# Designing a minibinder against a DUF1579 domain-containing protein

The target is a DUF1579 domain-containing protein from Alphaproteobacteria.

Target sequence: MTETVWGTPNAQPVISGNLVAERRLVGNLLEESLRAASGGAVLRRDFLTFNRIEGRWEYMSFDTRAAVGMMTAQSLGREKNGTIALVFQPFALPGEGAGQGQMLRMRQEIVRIGPDHIVKDQYFTLADGLGGEWLAHRYDAVRRP

Starting binder: KLTDLEKNAVFFFFKIPAESDGVDTEELIEEAMEIVENPPDDMTMDEAMNELVDLLNRYKKRR

Here is the predicted structure of the unmutated complex.
């Protein structure tokens, strides 16, 4: 699994390889754990389920690298064209000064490229009213033979 | 001129891959904070991020 981060819209990305994602289905809940390496520290956990009562996907993630708490999201409805589109609750950036507590907005698209290939794309917007959305974070998971 | 929001966001996005790659040492964090804390007045957000990426890549090569 690889992780790509574009920290700003036009900056050089950072690509992190050799990450390990473990996925487990518990009833209708898909659990995923991301590790820095096989046997390494957990970097992120996320959970995905389809809420049949409301007719939409529900998602939660916790990232140990980001001191922003539990990040929750939901879709408007079922997946379209193999894509689950999730909109997150806004979350506050840690930091100092006048920027402390200012919000980021994020949406995520989960795309099944093939039976063994999943991509999660996270699009960020700064809550300053001036910037557009950009692809800031990609998880690219290919199942190893 | 970078706003406080922009400085915080750039640093946030720097820390994610630093931890993924296991190079998030106190030394790296201090160097990154110095870049973000007092940037030149004409530095753009992309330029600040590129400096942090270059710094991160130097630490990755030391392994």
């Amino acid at each position: 699994m690889t992780e790509t981060v574009w920290g700003t819209p036009n900056a050089q990305p950072v690509i992190s390889g050799n990450l390990v994602a473990e996925r487990r289905l518990v009833g209708n809940l898909l659990e995923e754990s991301l590790r820095a390496a096989s046997g390494g520290a957990v970097l992120r956990r996320d959970f995905l389920t389809f809420n049949r009562i409301e007719g939409r996907w529900e998602y939660m993630s916790f990232d140990t690298r980001a001191a922003v708490g539990m990040m929750t999201a939901q879709s408007l409805g079922r997946e379209k064209n193999g894509t689950i589109a999730l909109v997150f609750q806004p979350f506050a950036l840690p930091g100092e000064g006048a920027g402390q507590g200012q919000m980021l907005r994020m949406r995520q698209e989960i795309v099944r490229i093939g039976p063994d290939h999943i991509v999660k794309d996270q699009y960020f917007t700064l809550a300053d009213g001036l910037g557009g959305e950009w692809l800031a974070h990609r998880y690219d998971a290919v199942r190893r033979p | 001129k970078l706003t406080d929001l922009e400085k915080n966001a750039v640093f946030f996005f720097f820390k994610i891959p630093a931890e993924s790659d296991g190079v998030d040492t106190e030394e790296l964090i201090e160097e990154a904070m110095e870049i973000v804390e007092n940037p030149p007045d004409d530095m753009t957000m992309d330029e600040a991020m590129n400096e942090l990426v270059d710094l991160l890549n130097r630490y990755k090569k030391r392994r």

Every structure and outcome here is predicted by computation, and none has been measured.

## Contacts with the target's strands

Round 1 puts lysine in place of the binder's Phe13, and the calculation strongly disfavors it. From helix 1, the phenylalanine rests against the target's Val5, Gly7, Phe124, Trp134 and Ala136. The lysine variant has no reliable pose, probably because a charge is costly in this largely nonpolar site.

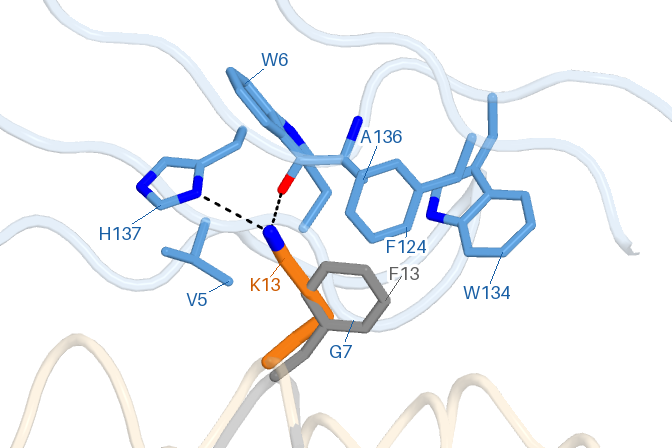
Lysine in place of binder Phe13 near target Val5, Phe124 and Trp134, with the old side chain gray, the new one orange and target residues blue. The close-ups each come from a single predicted structure, whose polar contacts are dashed; a bond that most other predictions lack is treated as absent in the text.

In round 2, glutamate in place of Val53 scores far below the template, still the starting design. This helix 3 valine lies against the target's Gln12 and Val14. The mutant cannot be placed with confidence, which suggests that a carboxylate is a poor substitute for compact hydrophobic packing.

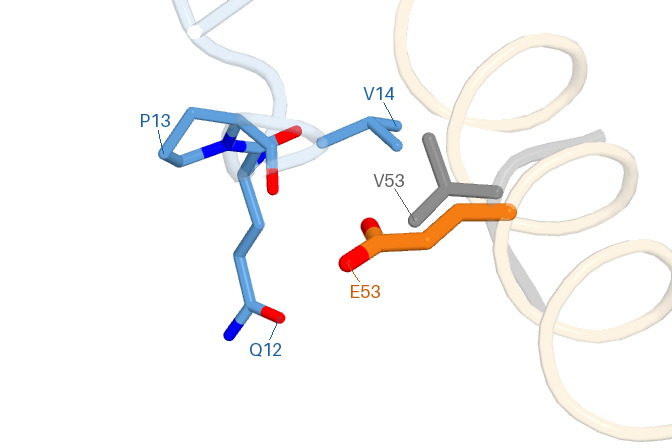
Glutamate in place of binder Val53, with target Gln12, Pro13 and Val14.

## The middle of helix 1

Round 3 combines lysine in place of Asn8, valine in place of Phe12 and asparagine in place of Glu19, and is predicted to be very harmful. Phe12 touches the target's Ala66, Leu93 and Leu104, whereas valine reaches only Pro94. Position 8 still grazes the target, position 19 stays against target Arg65, and binder Phe13 loses target Val5 and Ala136. Reduced hydrophobic packing is a plausible cause, though no mutation is tested alone.

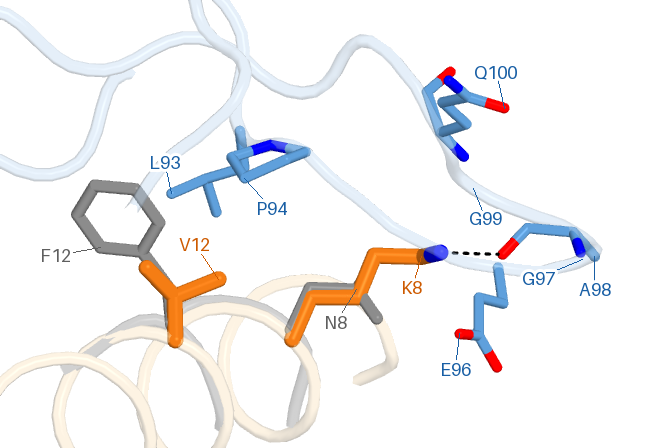
Lysine in place of binder Asn8 and valine in place of Phe12, with target Leu93, Pro94 and Glu96.

Glutamine in place of Ile16 and glutamate in place of Asp46 make up round 4, which falls far below the template. Ile16 leans on the target's Arg65, while Asp46, in helix 3, hydrogen-bonds to target Thr8 and Asn10. No dependable pose remains. Either added polarity at 16 or a longer reach at 46 could be responsible.

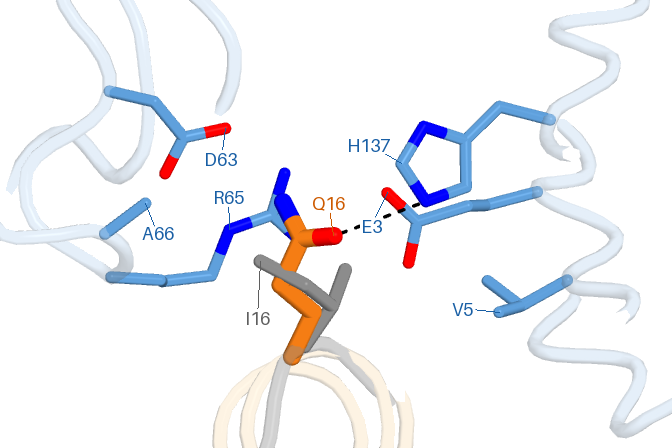
Glutamine in place of binder Ile16, with target Val5, Arg65 and Ala66.

Round 5, glutamine in place of Phe13, is favored by the calculation. Glutamine gives up the target's Val5, Trp134 and Ala136, but keeps Gly7 and Phe124 and forms hydrogen bonds to His137 and the Trp6 backbone. Binder Phe12 gains target Phe124, while binder Lys60 loses a backbone hydrogen bond. A neutral amide can both donate and accept such bonds, which may explain why it suits a site where lysine does not. This variant becomes the template.

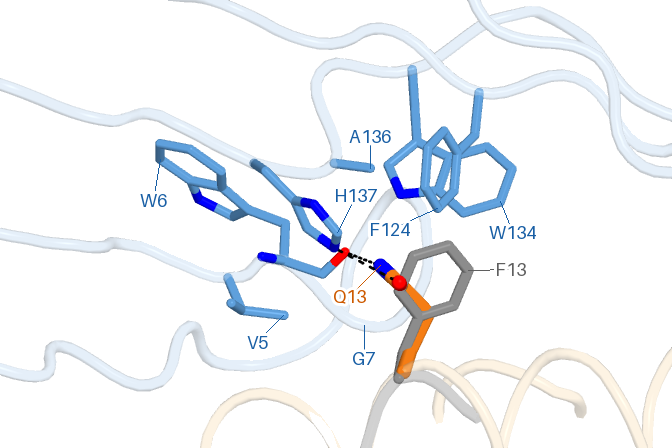
Glutamine in place of binder Phe13, with target Trp6, Gly7, Phe124 and His137.

## Helix 1 and its neighbors

Round 6 brings glutamate in place of Asp4, aspartate in place of Glu19 and leucine in place of Gly22, and is strongly disfavored. In the template, Asp4 hydrogen-bonds to the backbone of target Ala98, Glu19 lies against target Arg65, and the loop residue Gly22 has no lasting contact. The variant yields no trustworthy pose. Altered side-chain lengths or the loss of a flexible glycine could be at fault.

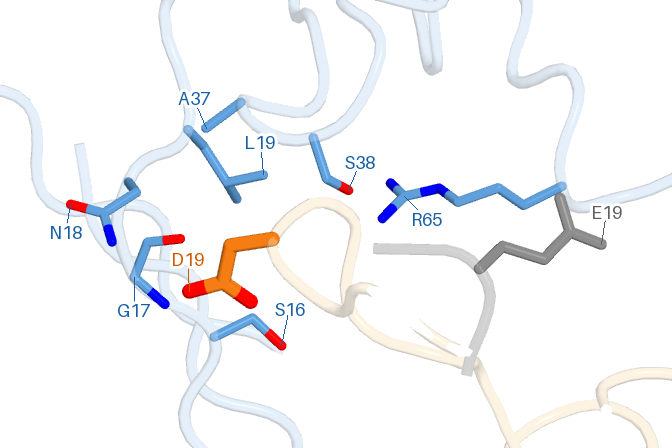
Aspartate in place of binder Glu19, overlaid on the template's pose, with target Ser16, Leu19 and Arg65.

With glycine in place of Asn8, tyrosine in place of Phe12 and phenylalanine in place of Ile16, round 7 scores far below the template. Asn8 had touched the target's Leu93 and bonded to its Gly99 backbone, Phe12 had filled the patch around Phe91 and Leu93, and Ile16 had met Val5 and Arg65. With the new pose uncertain, the contacts cannot single out a cause.

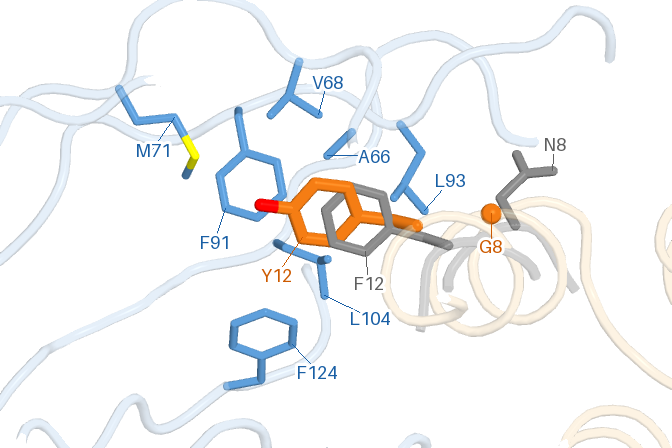
Tyrosine in place of binder Phe12 and glycine in place of Asn8, with target Phe91, Leu93 and Phe124.

Round 8 tries methionine in place of Val10, serine in place of Glu19 and alanine in place of Asp21, and is predicted to be harmless but no improvement. Methionine settles against the target's Thr8, which valine only brushed. Serine still touches target Arg65, and alanine loses the hydrogen bond to target Ser16. Neither acidic residue appears essential, although gains and losses may cancel. The template is unchanged.

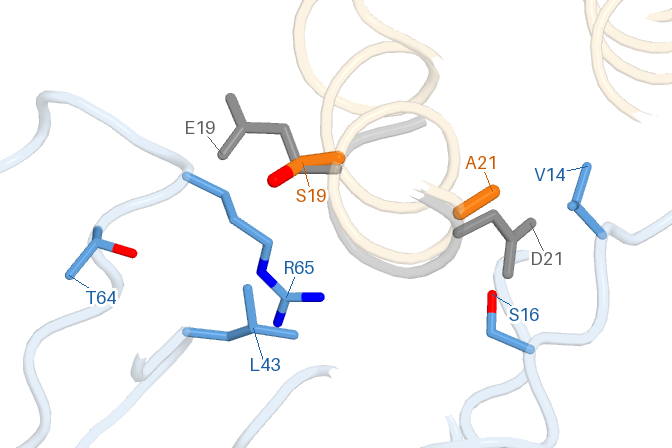
Serine in place of binder Glu19 and alanine in place of Asp21, with target Ser16 and Arg65.

In round 9, glutamine in place of Pro17 and tyrosine in place of Met45 are together predicted to be very harmful. Pro17 sits on the target's Val5 and Val14, and Met45, in helix 3, on its Thr8 and Leu126. The variant has no convincing pose. An amide may suit the valines poorly, or a rigid ring may not fit where methionine does.

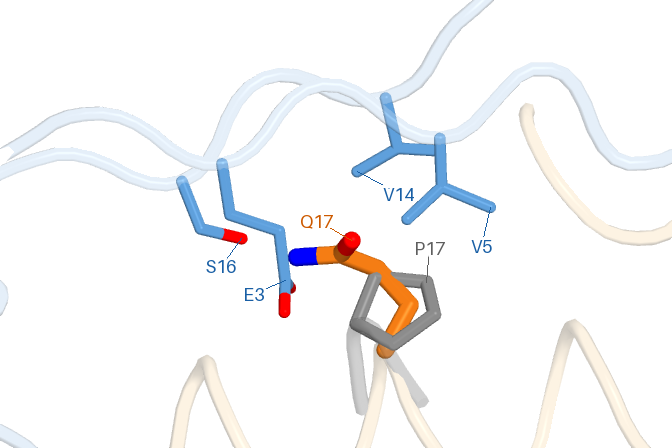
Glutamine in place of binder Pro17, overlaid on the template's pose, with target Val5 and Val14.

## Around the Leu93 patch and Arg65

Round 10 pairs asparagine in place of Asp4 with tyrosine in place of Phe12, and scores above the template. Asparagine trades the bond to target Ala98 for contact with Gly99. Tyrosine keeps the target's Ala66, Leu93 and Phe124 but leaves Phe91 and Pro94, while binder Leu5 gains target Leu126 and a backbone hydrogen bond with Gln102. Removing a charge near the target's acidic Asp128 might help, but the credit cannot be divided. Both mutations enter the template.

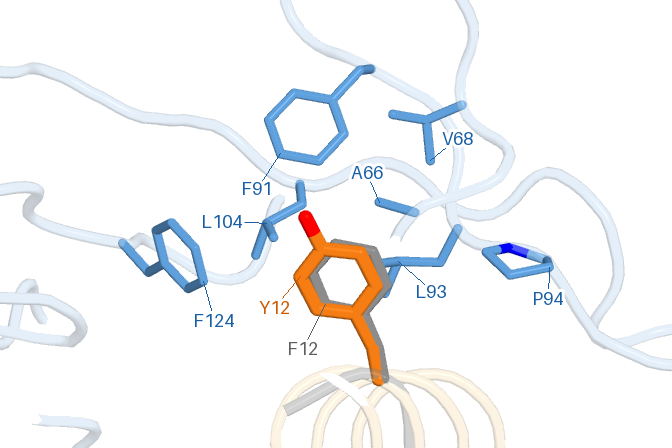
Tyrosine in place of binder Phe12, with target Ala66, Leu93 and Phe124.

The calculation strongly disfavors round 11, phenylalanine in place of Ser20. The serine hydrogen-bonds to the target's Glu3 and Arg65. Phenylalanine cannot make those side-chain bonds and probably crowds this charged spot, and no credible pose emerges.

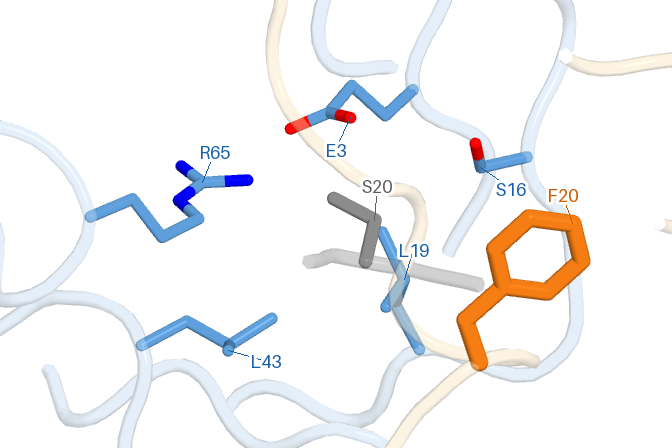
Phenylalanine in place of binder Ser20, overlaid on the template's pose, with target Glu3 and Arg65.

Methionine in place of Tyr12 and leucine in place of Asp46, in round 12, score far below the template. The pose becomes unreliable once the ring on the target's Leu93 patch and the carboxylate bonded to its Thr8 and Asn10 are gone. Both variants that replace Asp46 fare badly, hinting that its bonds matter, though each carries another mutation.

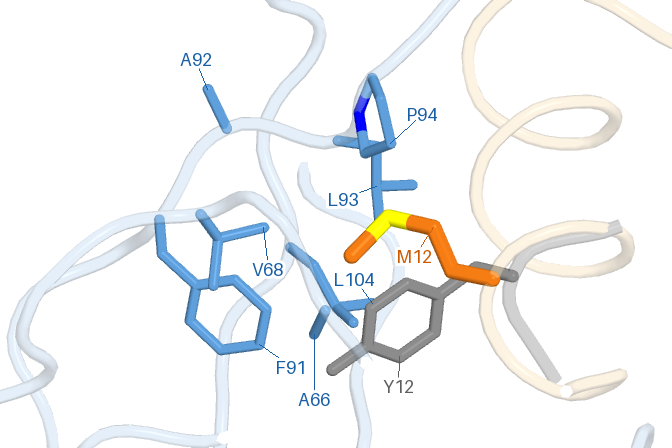
Methionine in place of binder Tyr12, overlaid on the template's pose, with target Ala66, Phe91 and Leu93.

Round 13, alanine in place of Tyr12 with glutamate in place of Asp21, is predicted to be harmful. Glutamate preserves the hydrogen bond to target Ser16, but alanine loses the target's Ala66, Leu93 and Phe124. The vacated hydrophobic patch is the likelier explanation.

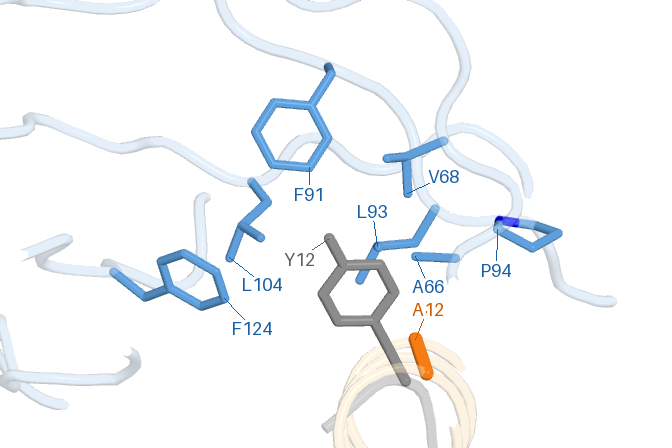
Alanine in place of binder Tyr12, with target Ala66, Leu93 and Phe124.

## Along the binding face of helix 1

Round 14 introduces serine in place of Lys1, glycine in place of Asn8 and methionine in place of Pro17, and is favored. Position 1 makes no stable contact either way, and glycine gives up the bond to target Gly99. Methionine covers the target's Val5 and Val14 as proline did, and may suit the helix better. Binder Gln13 gains a bond to the backbone of target Gly7, and binder Asn4 meets target Ala98 and Gln102. No mutation is isolated, and all three join the template. Since Gly8 and Tyr12 are tolerated together here, Phe16 becomes the main suspect in round 7.

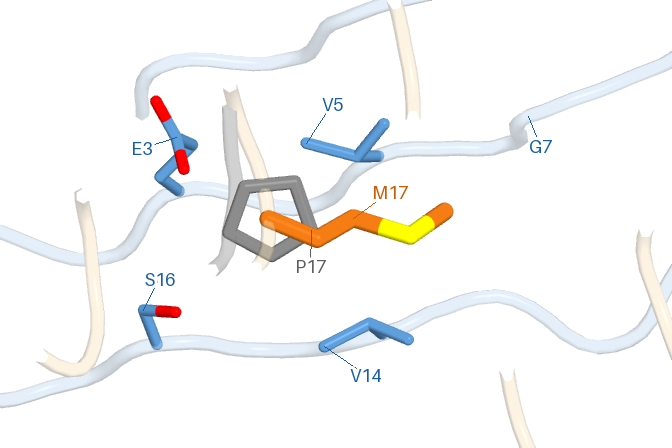
Methionine in place of binder Pro17, with target Val5 and Val14.

In round 15, isoleucine in place of Tyr12 scores about level with the template. Tyrosine now touches the target's Ala66, Val68, Phe91, Leu93 and Phe124, while isoleucine keeps Ala66 and Leu93 and adds Pro94. A sizable aliphatic group can apparently stand in for the ring. The template retains tyrosine.

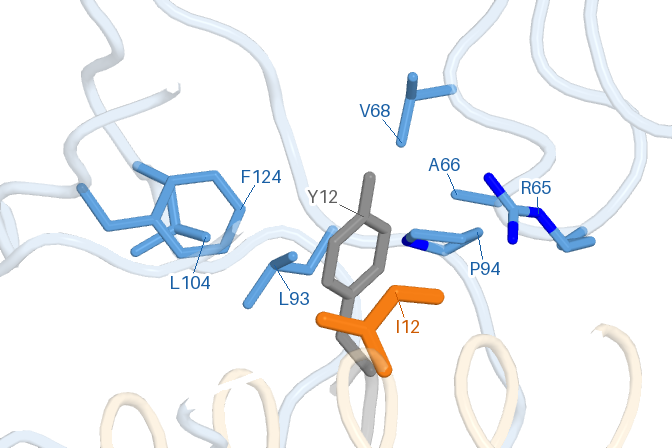
Isoleucine in place of binder Tyr12, with target Ala66, Leu93 and Pro94.

Round 16 combines alanine in place of Gln13, arginine in place of Glu19 and phenylalanine in place of Asp21, and is disfavored. Alanine touches only target Gly7, losing all of glutamine's hydrogen bonds. Arginine brings a like charge against target Arg65, and phenylalanine swaps the bond to target Ser16 for packing on Ser16 and Val14. Binder Ser20 also loses its bond to target Glu3. Any of these could contribute.

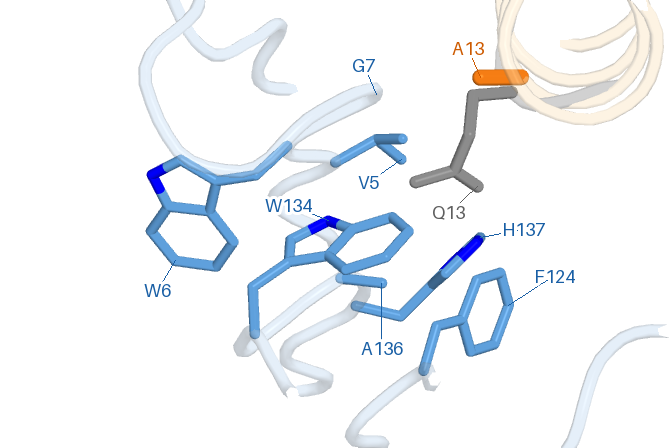
Alanine in place of binder Gln13, with target Trp6, Gly7 and His137.

## What this target wants

The best design is the template from round 14, which carries Ser1, Asn4, Gly8, Tyr12, Gln13 and Met17. It scores far above the starting binder, with a confidently predicted interface.

Final binder: SLTNLEKGAVFYQFKIMAESDGVDTEELIEEAMEIVENPPDDMTMDEAMNELVDLLNRYKKRR

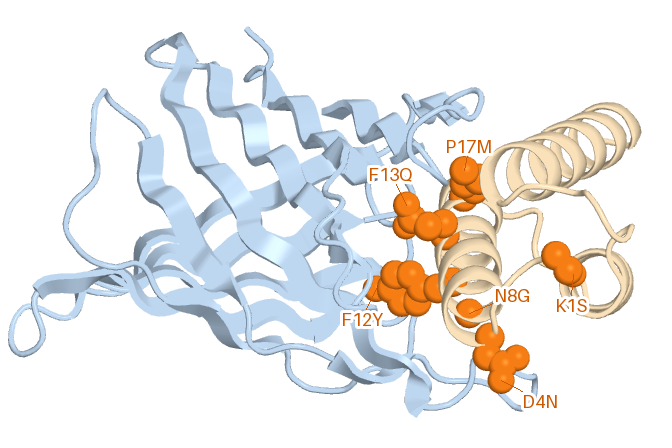
The final complex, with the target pale blue, the binder pale orange and side chains that differ from the start as orange spheres.

On helix 1, the predictions favor glutamine at 13, bonding to the target's His137 and its Trp6 and Gly7 backbone. They also favor a substantial hydrophobic residue at 12, such as tyrosine or isoleucine, on the target's Leu93 patch, and a small hydrogen-bonding serine at 20 between target Glu3 and Arg65. With less direct evidence, they support isoleucine at 16 against target Arg65 and a nonpolar residue at 17 over the target's valines.

On helix 3, they favor keeping Val53 against target Val14 and, less certainly, Asp46 bonded to target Thr8 and Asn10. Binder Leu5, Met45, Met49, Asn50 and Leu56 also contribute contacts, but none is tested alone.

The clearest things to avoid, by these predictions, are lysine at 13, glutamate at 53 and a bulky ring at 20. Small residues at 12 and replacements for Ile16 or Asp46 look risky too, though that evidence comes only from combined mutations.